The target is a histidine kinase/HSP90-like ATPase domain-containing protein from Planctomycetota, possibly just one domain of it.

Target sequence: MSHHWIDPKACQSLAILVETVSCALLTQHSSPICVEVDVEPELPVPGDGEKIADLVRNMVGQAIEHMGSKGGELMITAVDSATGVELEIADSGPALEERHTTIPFAAAALGAKVRWQNCPQGGVAATVAFRPQAGASRMAA

Starting minibinder: GKMTIFNEPALVFSFGEGQFYETIAKGEKVRLEPYTPEQIEELAEKLADHPKFQELYKEWKAN

Co-folded model of the target and the binder:
């Protein structure tokens, strides 16, 4: 039981997928970073698990790279709305004008929309808007 | 759920649902090993001046 490996591509919970990807990425970087993941555990992965894991890895990886060797903080949240799941990745790094952001290939493959905005208190928030999943839009008010 | 993940260089660990875990990675896959209370106390001494860690340490002690 203590030997249970978590594969982010096989996760059904978006929270667990994001946590797993973030943990693995941090082991590959030496920057002093604190990541906070505040996503409801019941929120399902909103599409193909492999593509979503790839997307999250790229987006979190970009944030880590932009914060540089001094590190910083990441806050990852998600909401389930009538228009689909929105994932937000907010970092404490330099302003958007000092960055070179790239829309991940996986976002196009998922039909997901990506945008970046400066945070009022510093740093940048990346927002990923996923397409509504089958059945979810009829249950959302 | 809320999970906080730290990289204090050379050591990745996390806090969630009242427990601290060491992160063990193999490629993209992860295994979380819960720390013993003794290990958590050692971590708390090492990170005595880390405000976010100390906040979570107080939560852990309170159960």
């Amino acid at each position: 039981m203590s030997h249970h490996w978590i594969d982010p591509k096989a996760c059904q919970s978006l929270a667990i997928l994001v946590e797993t990807v973030s943990c693995a990425l941090l082991t590959q970087h030496s920057s002093p970073i604190c990541v906070e993941v505040d996503v409801e555990p019941e929120l399902p992965v909103p599409g193909d698990g492999e593509k979503i894991a790839d997307l999250v890895r790229n987006m979190v990886g970009q944030a880590i790279e932009h914060m540089g060797s001094k590190g910083g903080e990441l806050m990852i949240t998600a909401v389930d709305s009538a228009t689909g799941v929105e994932l937000e990745i907010a970092d404490s790094g330099p302003a958007l004008e000092e960055r070179h952001t790239t829309i991940p290939f996986a976002a196009a493959a998922l039909g997901a929309k990506v945008r970046w905005q400066n945070c009022p208190q510093g740093g940048v928030a990346a927002t990923v808007a996923f397409r509504p999943q089958a059945g979810a839009s009829r249950m959302a008010a | 759920g809320k999970m906080t993940i730290f990289n204090e260089p050379a050591l990745v660990f996390s806090f969630g649902e009242g427990q601290f875990y060491e992160t063990i990675a193999k490629g993209e896959k992860v295994r979380l090993e819960p720390y013993t209370p003794e290990q958590i106390e050692e971590l708390a001494e090492k990170l005595a001046d880390h405000p976010k860690f100390q906040e979570l340490y107080k939560e852990w002690k309170a159960n």

All structures and outcomes here reflect how a structure prediction model sees the interface, and none is a laboratory measurement.

The first step is N7W. Asn7, in the binder's first strand, pairs backbone to backbone with the target's Ile33, rests against Leu26, and hydrogen-bonds to the backbone of Leu26, His29 and Ser31. The mutant is inferior to the starting design by the score. Trp7 keeps the strand pairing and spreads over the target's loop from His29 to Pro32, but the bond to Ser31 disappears, as does the contact between binder Pro9 and target Pro32. A small polar side chain probably suits this loop's exposed backbone better than a bulky ring does.

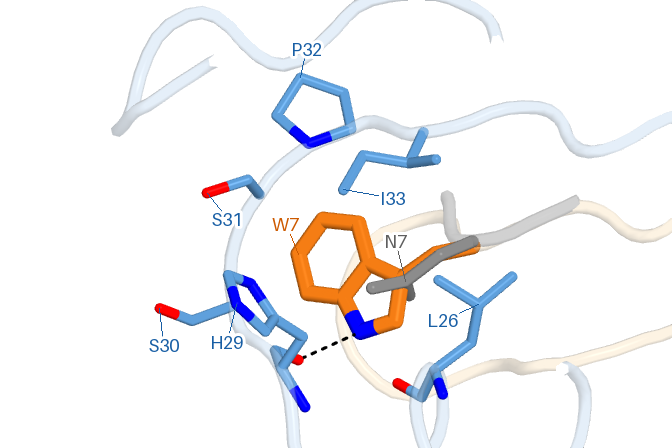
N7W, with the old side chain in gray, the new one in orange, and target Leu26 and His29 through Ile33 in blue. These views use one predicted model apiece and draw its polar contacts as dashes; the discussion ignores those that don't recur across predictions.

Next comes I5A+N7L+R31E. Binder Ile5 lies against the target's Cys23, Leu26 and Val35 and pairs with the backbone of Val35. Asn7 holds the neighboring target loop, and Arg31, in the fourth strand, leans on target His3 and Trp5. By the score, this variant is far inferior. The model no longer places the binder with confidence, so there are no new contacts to interpret. Lost hydrophobic bulk, lost side-chain hydrogen bonding and a reversed charge could each contribute.

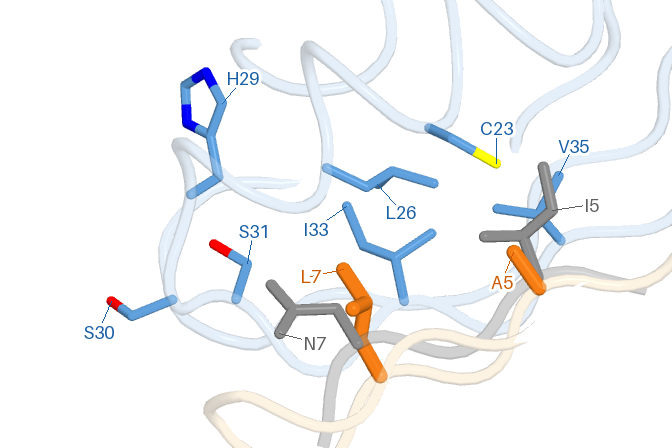
The I5A and N7L sites, with target Cys23, Leu26, His29, Ser31, Ile33 and Val35.

A25M+E33D+K52Y changes three separate places. In the binder, Ala25 touches target Thr27, Glu33 has no consistent partner, and Lys52, on the second helix, forms a salt bridge with target Glu36. The result is far inferior to the running best by the score. Met25 adds a contact with target Ala24, Asp33 hydrogen-bonds to His3, and Tyr52 settles on Cys34. The salt bridge is gone, however, and binder Pro9 and Glu28 lose packing contacts. Crowding at position 25 or the missing charge at 52 may be responsible, but the step cannot separate the three mutations.

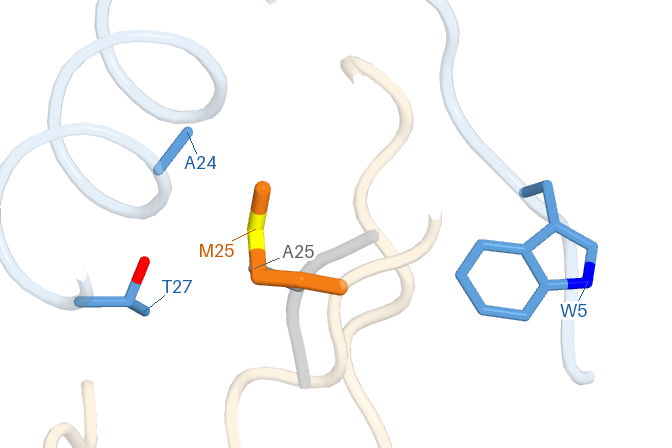
A25M beside target Trp5, Ala24 and Thr27.

I5L swaps in an isomer at the binder position that rests on target Cys23, Leu26 and Val35. The score rates it inferior. Leu5 keeps all three contacts and the backbone pairing and also reaches target Ser22, while binder Pro9 comes away from Pro32. The contacts offer little explanation. Isoleucine's beta-branched shape may fit more closely, or better support the strand.

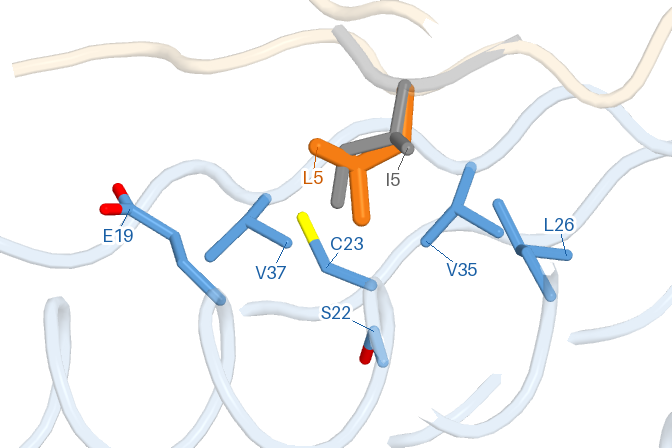
I5L among target Glu19, Ser22, Cys23, Leu26, Val35 and Val37.

R31H replaces the binder arginine that lies on His3 and Trp5, near the target's N-terminus. The score is essentially unchanged, and the starting design remains the running best. His31 keeps both contacts and adds hydrogen bonds to target His3 and the backbone of His4. Bonds to an exposed, probably mobile tail may be worth little, since water can satisfy the same groups.

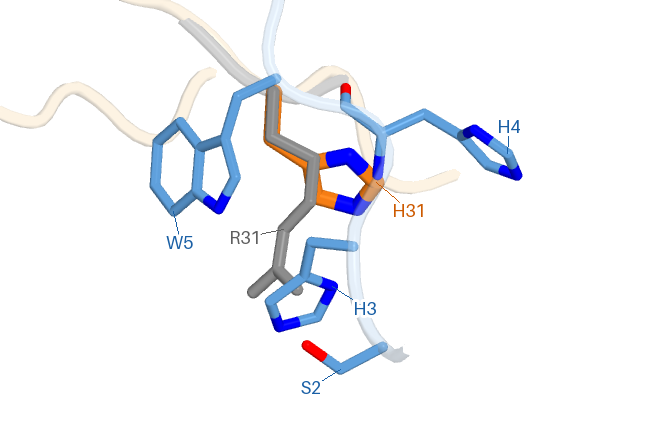
R31H next to target Ser2, His3, His4 and Trp5.

With I5N, a polar amide replaces the binder's hydrocarbon contact with target Cys23, Leu26 and Val35. This design proves far inferior by the score. Asn5 still pairs with the Val35 backbone, but its side chain packs only against Leu26. The likely cost is an underfilled hydrophobic patch with a polar group pressed into it, which backbone pairing alone does not offset.

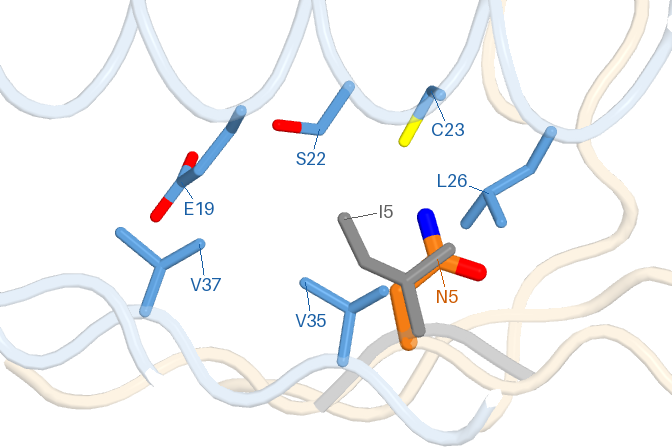
I5N with target Glu19, Ser22, Cys23, Leu26, Val35 and Val37.

G27I puts a side chain in the loop between the binder's third and fourth strands, where Gly27 only grazes target Ala24 and Gln28. By the score the mutant is far inferior, and the prediction yields no reliable arrangement of the complex. Glycine can adopt backbone angles that isoleucine cannot, so the mutation may distort the turn that positions both strands.

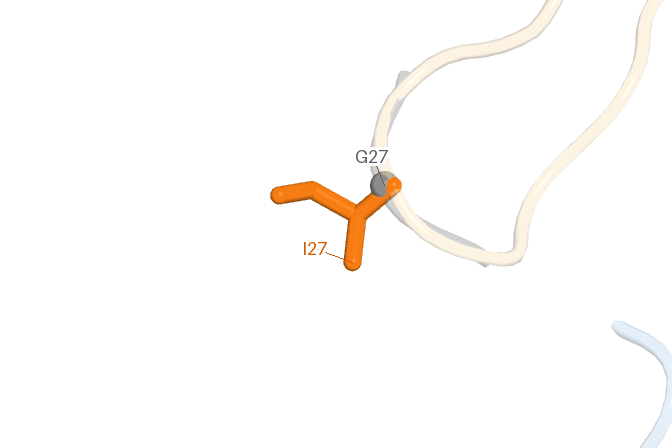
G27I, with no target residue near enough to be drawn.

E28D shortens the next residue in that loop by one methylene group. Binder Glu28 touches target Pro8 and Arg57 and forms salt bridges with Lys9 and Arg57. The variant is far superior by the score and becomes the running best, so Asp28 is carried forward. It retains Pro8 and the Lys9 bridge, but gives up Arg57 and sits near the like-charged target Asp7. Contacts also shift along the binder's first strand: Ile5 trades packing on target Val35 for Glu19, Asn7 engages Ile33 more and loses its bond to Leu26, and Lys2 loses its bridge to Glu36. The local contacts do not explain so large a gain, though the binder as a whole may be seating differently.

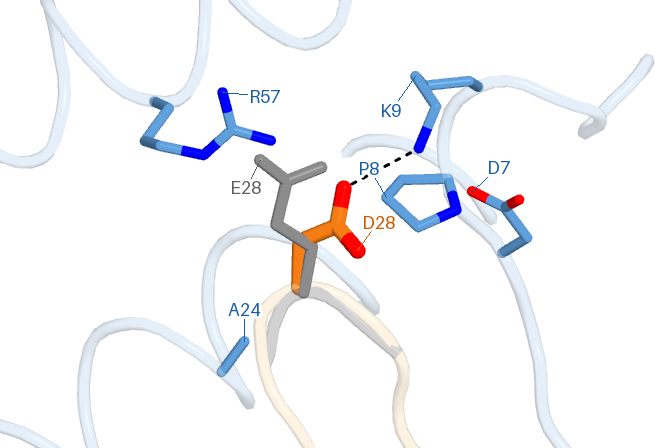
E28D with target Asp7, Pro8, Lys9, Ala24 and Arg57.

The following step is R31K+E33V+A48K. In the running best, binder Arg31 lies along target His3, His4 and Trp5, Glu33 just brushes His3, and Ala48 has no stable contact. The two designs are about level by the score, and the mutations are not kept. Lys31 touches only Trp5, while Val33 and Lys48 find no lasting partner. As with R31H, the details of contact with the target's first few residues seem to matter little.

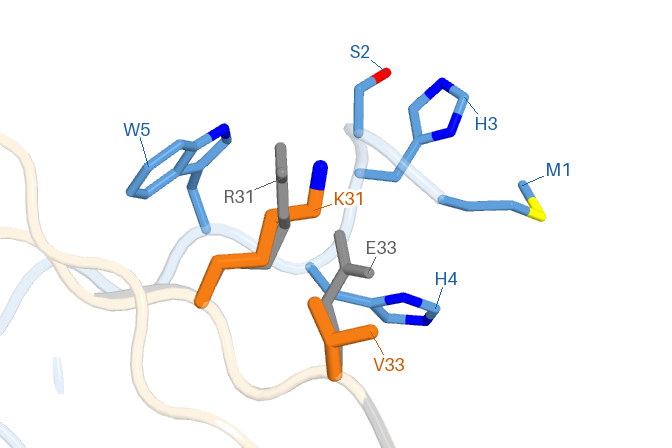
R31K and E33V beside target Met1 through Trp5.

In P9G+A10Y+T23V, two mutations fall in the loop after the binder's first strand, where neither Pro9 nor Ala10 now holds a steady contact. The third replaces Thr23, which sits on target Cys23. This combination is superior by the score, and all three mutations join Asp28 in the running best. Tyr10 lies across target Gln28, His29 and Ser30, Gly9 skims the latter two, and Val23 stays on Cys23. Binder Lys2 regains its bridge to Glu36 and Val12 picks up Leu26, while Asn7 loses some packing. The ring covers new surface, glycine may let the loop adjust, and valine plausibly suits a nonpolar neighbor, but the gain can only be assigned to the set.

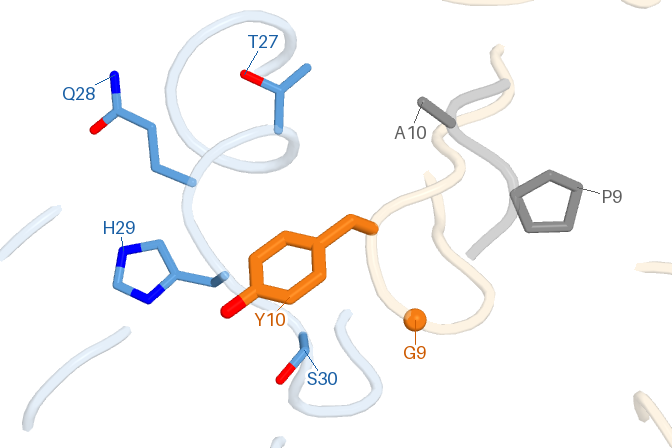
P9G and A10Y near target Thr27 through Ser30, with the old binder overlaid on the new pose.

D28Y removes the charge from the binder residue that touches target Pro8, bridges to Lys9 and lies close to Asp7. The score hardly moves, so Asp28 stays. Tyr28 keeps only the Pro8 contact. Losing the attraction to Lys9 may be balanced by relief from repulsion with Asp7. Evidently neither that salt bridge nor a short side chain is essential here.

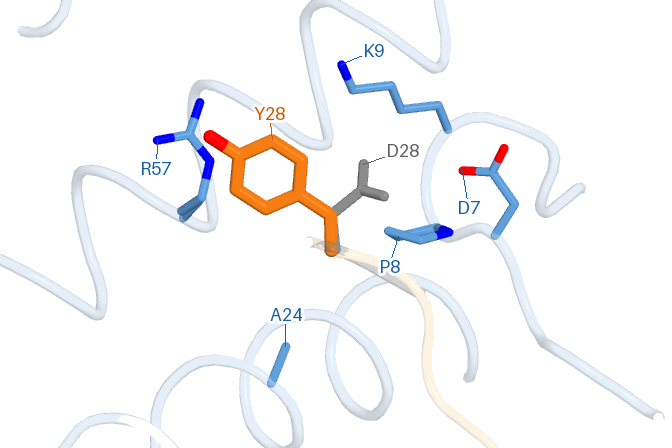
D28Y with target Asp7, Pro8, Lys9, Ala24 and Arg57.

V12A trims a residue in the binder's second strand that rests on target Leu26 and Thr27. It comes out inferior by the score. Ala12 makes no consistent contact with the target, and binder Tyr10 slips off Gln28 and His29. Valine probably both covers the end of the target helix and helps keep the tyrosine's loop in place.

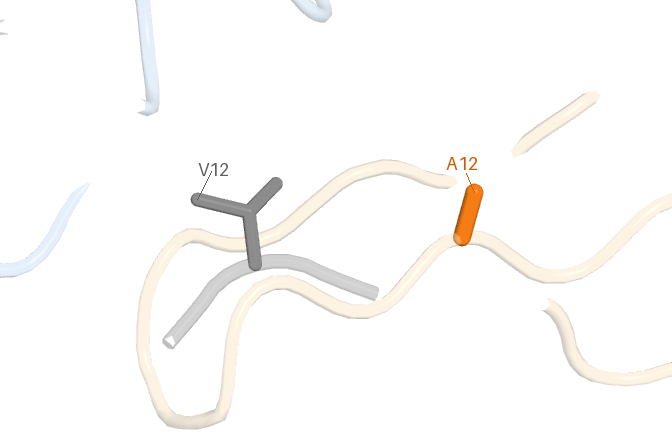
V12A, with the old binder overlaid on the new pose and no target residue close enough to show.

K26R exchanges one long, positive side chain for another where the binder lies against target Trp5. The score shows no real difference, and Lys26 is retained. Arg26 makes the same contact, presumably because either residue can lay its chain along the indole ring.

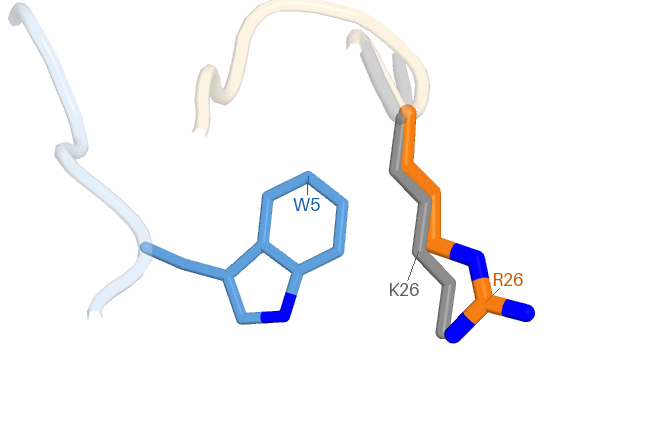
K26R beside target Trp5.

K26R+R31K+L32F combines two previously tried mutations with a new one. Binder Lys26 touches target Trp5, Arg31 now touches Ser2 and Trp5, and Leu32 only just reaches Cys23. Compared with the running best, the variant is far inferior by the score. Arg26 stays on Trp5, Lys31 contacts His3 through Trp5, and Phe32 presses on target Met1, Ile6 and Cys23. Further off, binder Asn7 loses a hydrogen bond to Ile33. Since K26R is neutral alone and R31K was tolerated in another combination, suspicion falls on the bulk of Phe32, although L32F is not tested by itself.

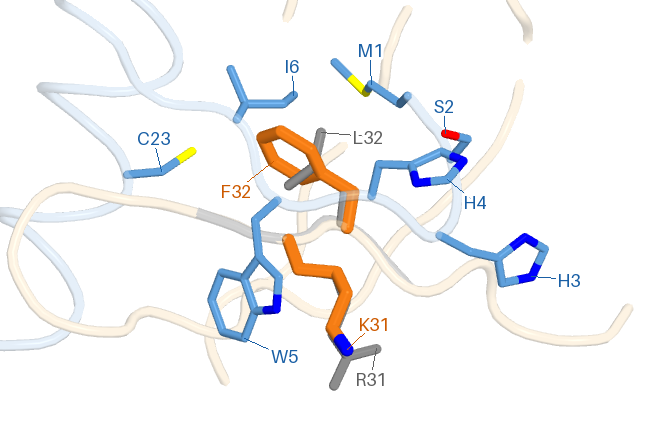
R31K and L32F with target Met1 through Ile6 and Cys23.

I5Y enlarges the binder residue that now sits against target Glu19, Cys23 and Leu26. The score marks it as far inferior. Tyr5 hydrogen-bonds to the Glu19 backbone, packs on Cys23, Leu26 and Val35, and keeps the strand pairing. Yet binder Asn7 loses a bond to Ile33, and Tyr10 leaves Gln28 and His29. The ring may be too large for the site, displacing the residues that follow. Taken with the leucine and asparagine variants, this suggests a site selective for both shape and hydrophobicity.

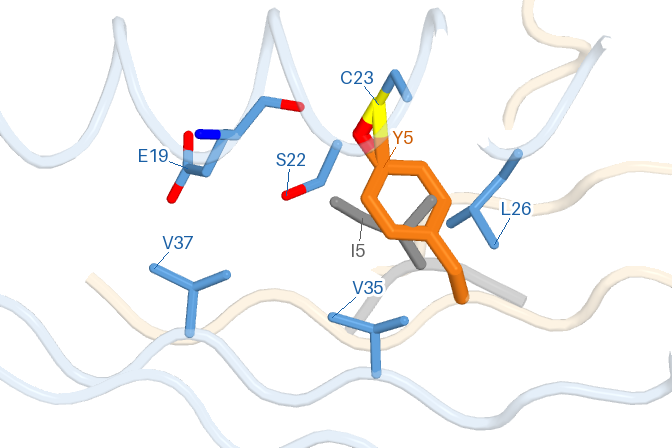
I5Y among target Glu19, Ser22, Cys23, Leu26, Val35 and Val37.

T4A alters a residue in the binder's first strand that has only glancing contact with target Cys34, Val35 and Glu36. The mutant is far inferior by the score. Ala4 still grazes Val35 and Glu36, but binder Lys2 loses its salt bridge to Glu36 and moves to Asp38, and Tyr10 loses Gln28. The residue's own contacts hardly account for the drop. Threonine favors strands more than alanine does, so it may steady the segment that pairs with the target.

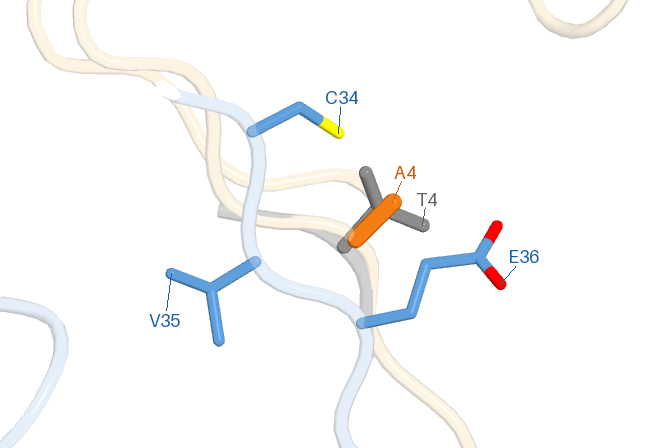
T4A opposite target Cys34, Val35 and Glu36.

The best design overall carries P9G+A10Y+T23V+E28D. It is far superior to the start by the score, and its interface is predicted with confidence.

Final sequence: GKMTIFNEGYLVFSFGEGQFYEVIAKGDKVRLEPYTPEQIEELAEKLADHPKFQELYKEWKAN

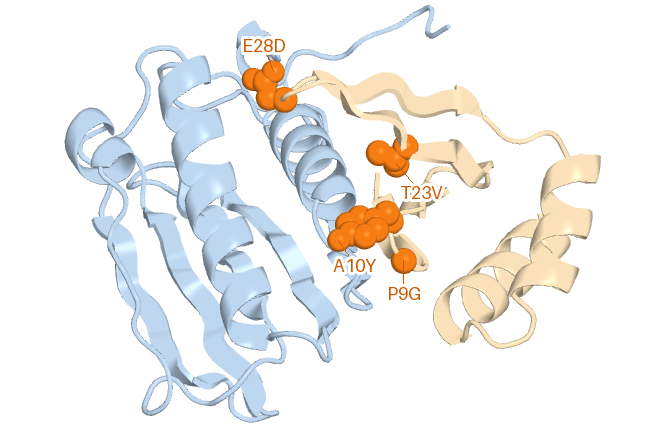
The final complex, with the target in pale blue, the binder in pale orange, and side chains that differ from the start as orange spheres.

Against this target, the predictions favor a binder strand that pairs with the target's Ile33, Val35 and Val37 through binder Asn7, Ile5 and Met3. Position 5 does best with isoleucine, against target Cys23 and Leu26. Position 7 favors a small hydrogen-bonding side chain over tryptophan, and position 4 favors strand-forming threonine over alanine. Compact nonpolar residues cover the target helix from Thr20 to Thr27: binder Val12, Val23, Ala25 and Val30, the last also bonding to the backbone of target Ile6.

Around that core, the best design places Tyr10 on the target's Gln28 to Ser30 and sets Lys2 and Lys52 against Glu36, though these contributions are not isolated. Position 28 favors aspartate over glutamate, with tyrosine doing about as well as aspartate. Positions 26 and 31, on target Trp5, tolerate conservative changes. The predictions argue against polar or oversized residues at position 5, shrinking Val12, putting isoleucine in place of Gly27 and, less certainly, adding bulk at position 32. Extra contacts alone are a poor guide, since several inferior designs gain them at the mutated site while losing others elsewhere.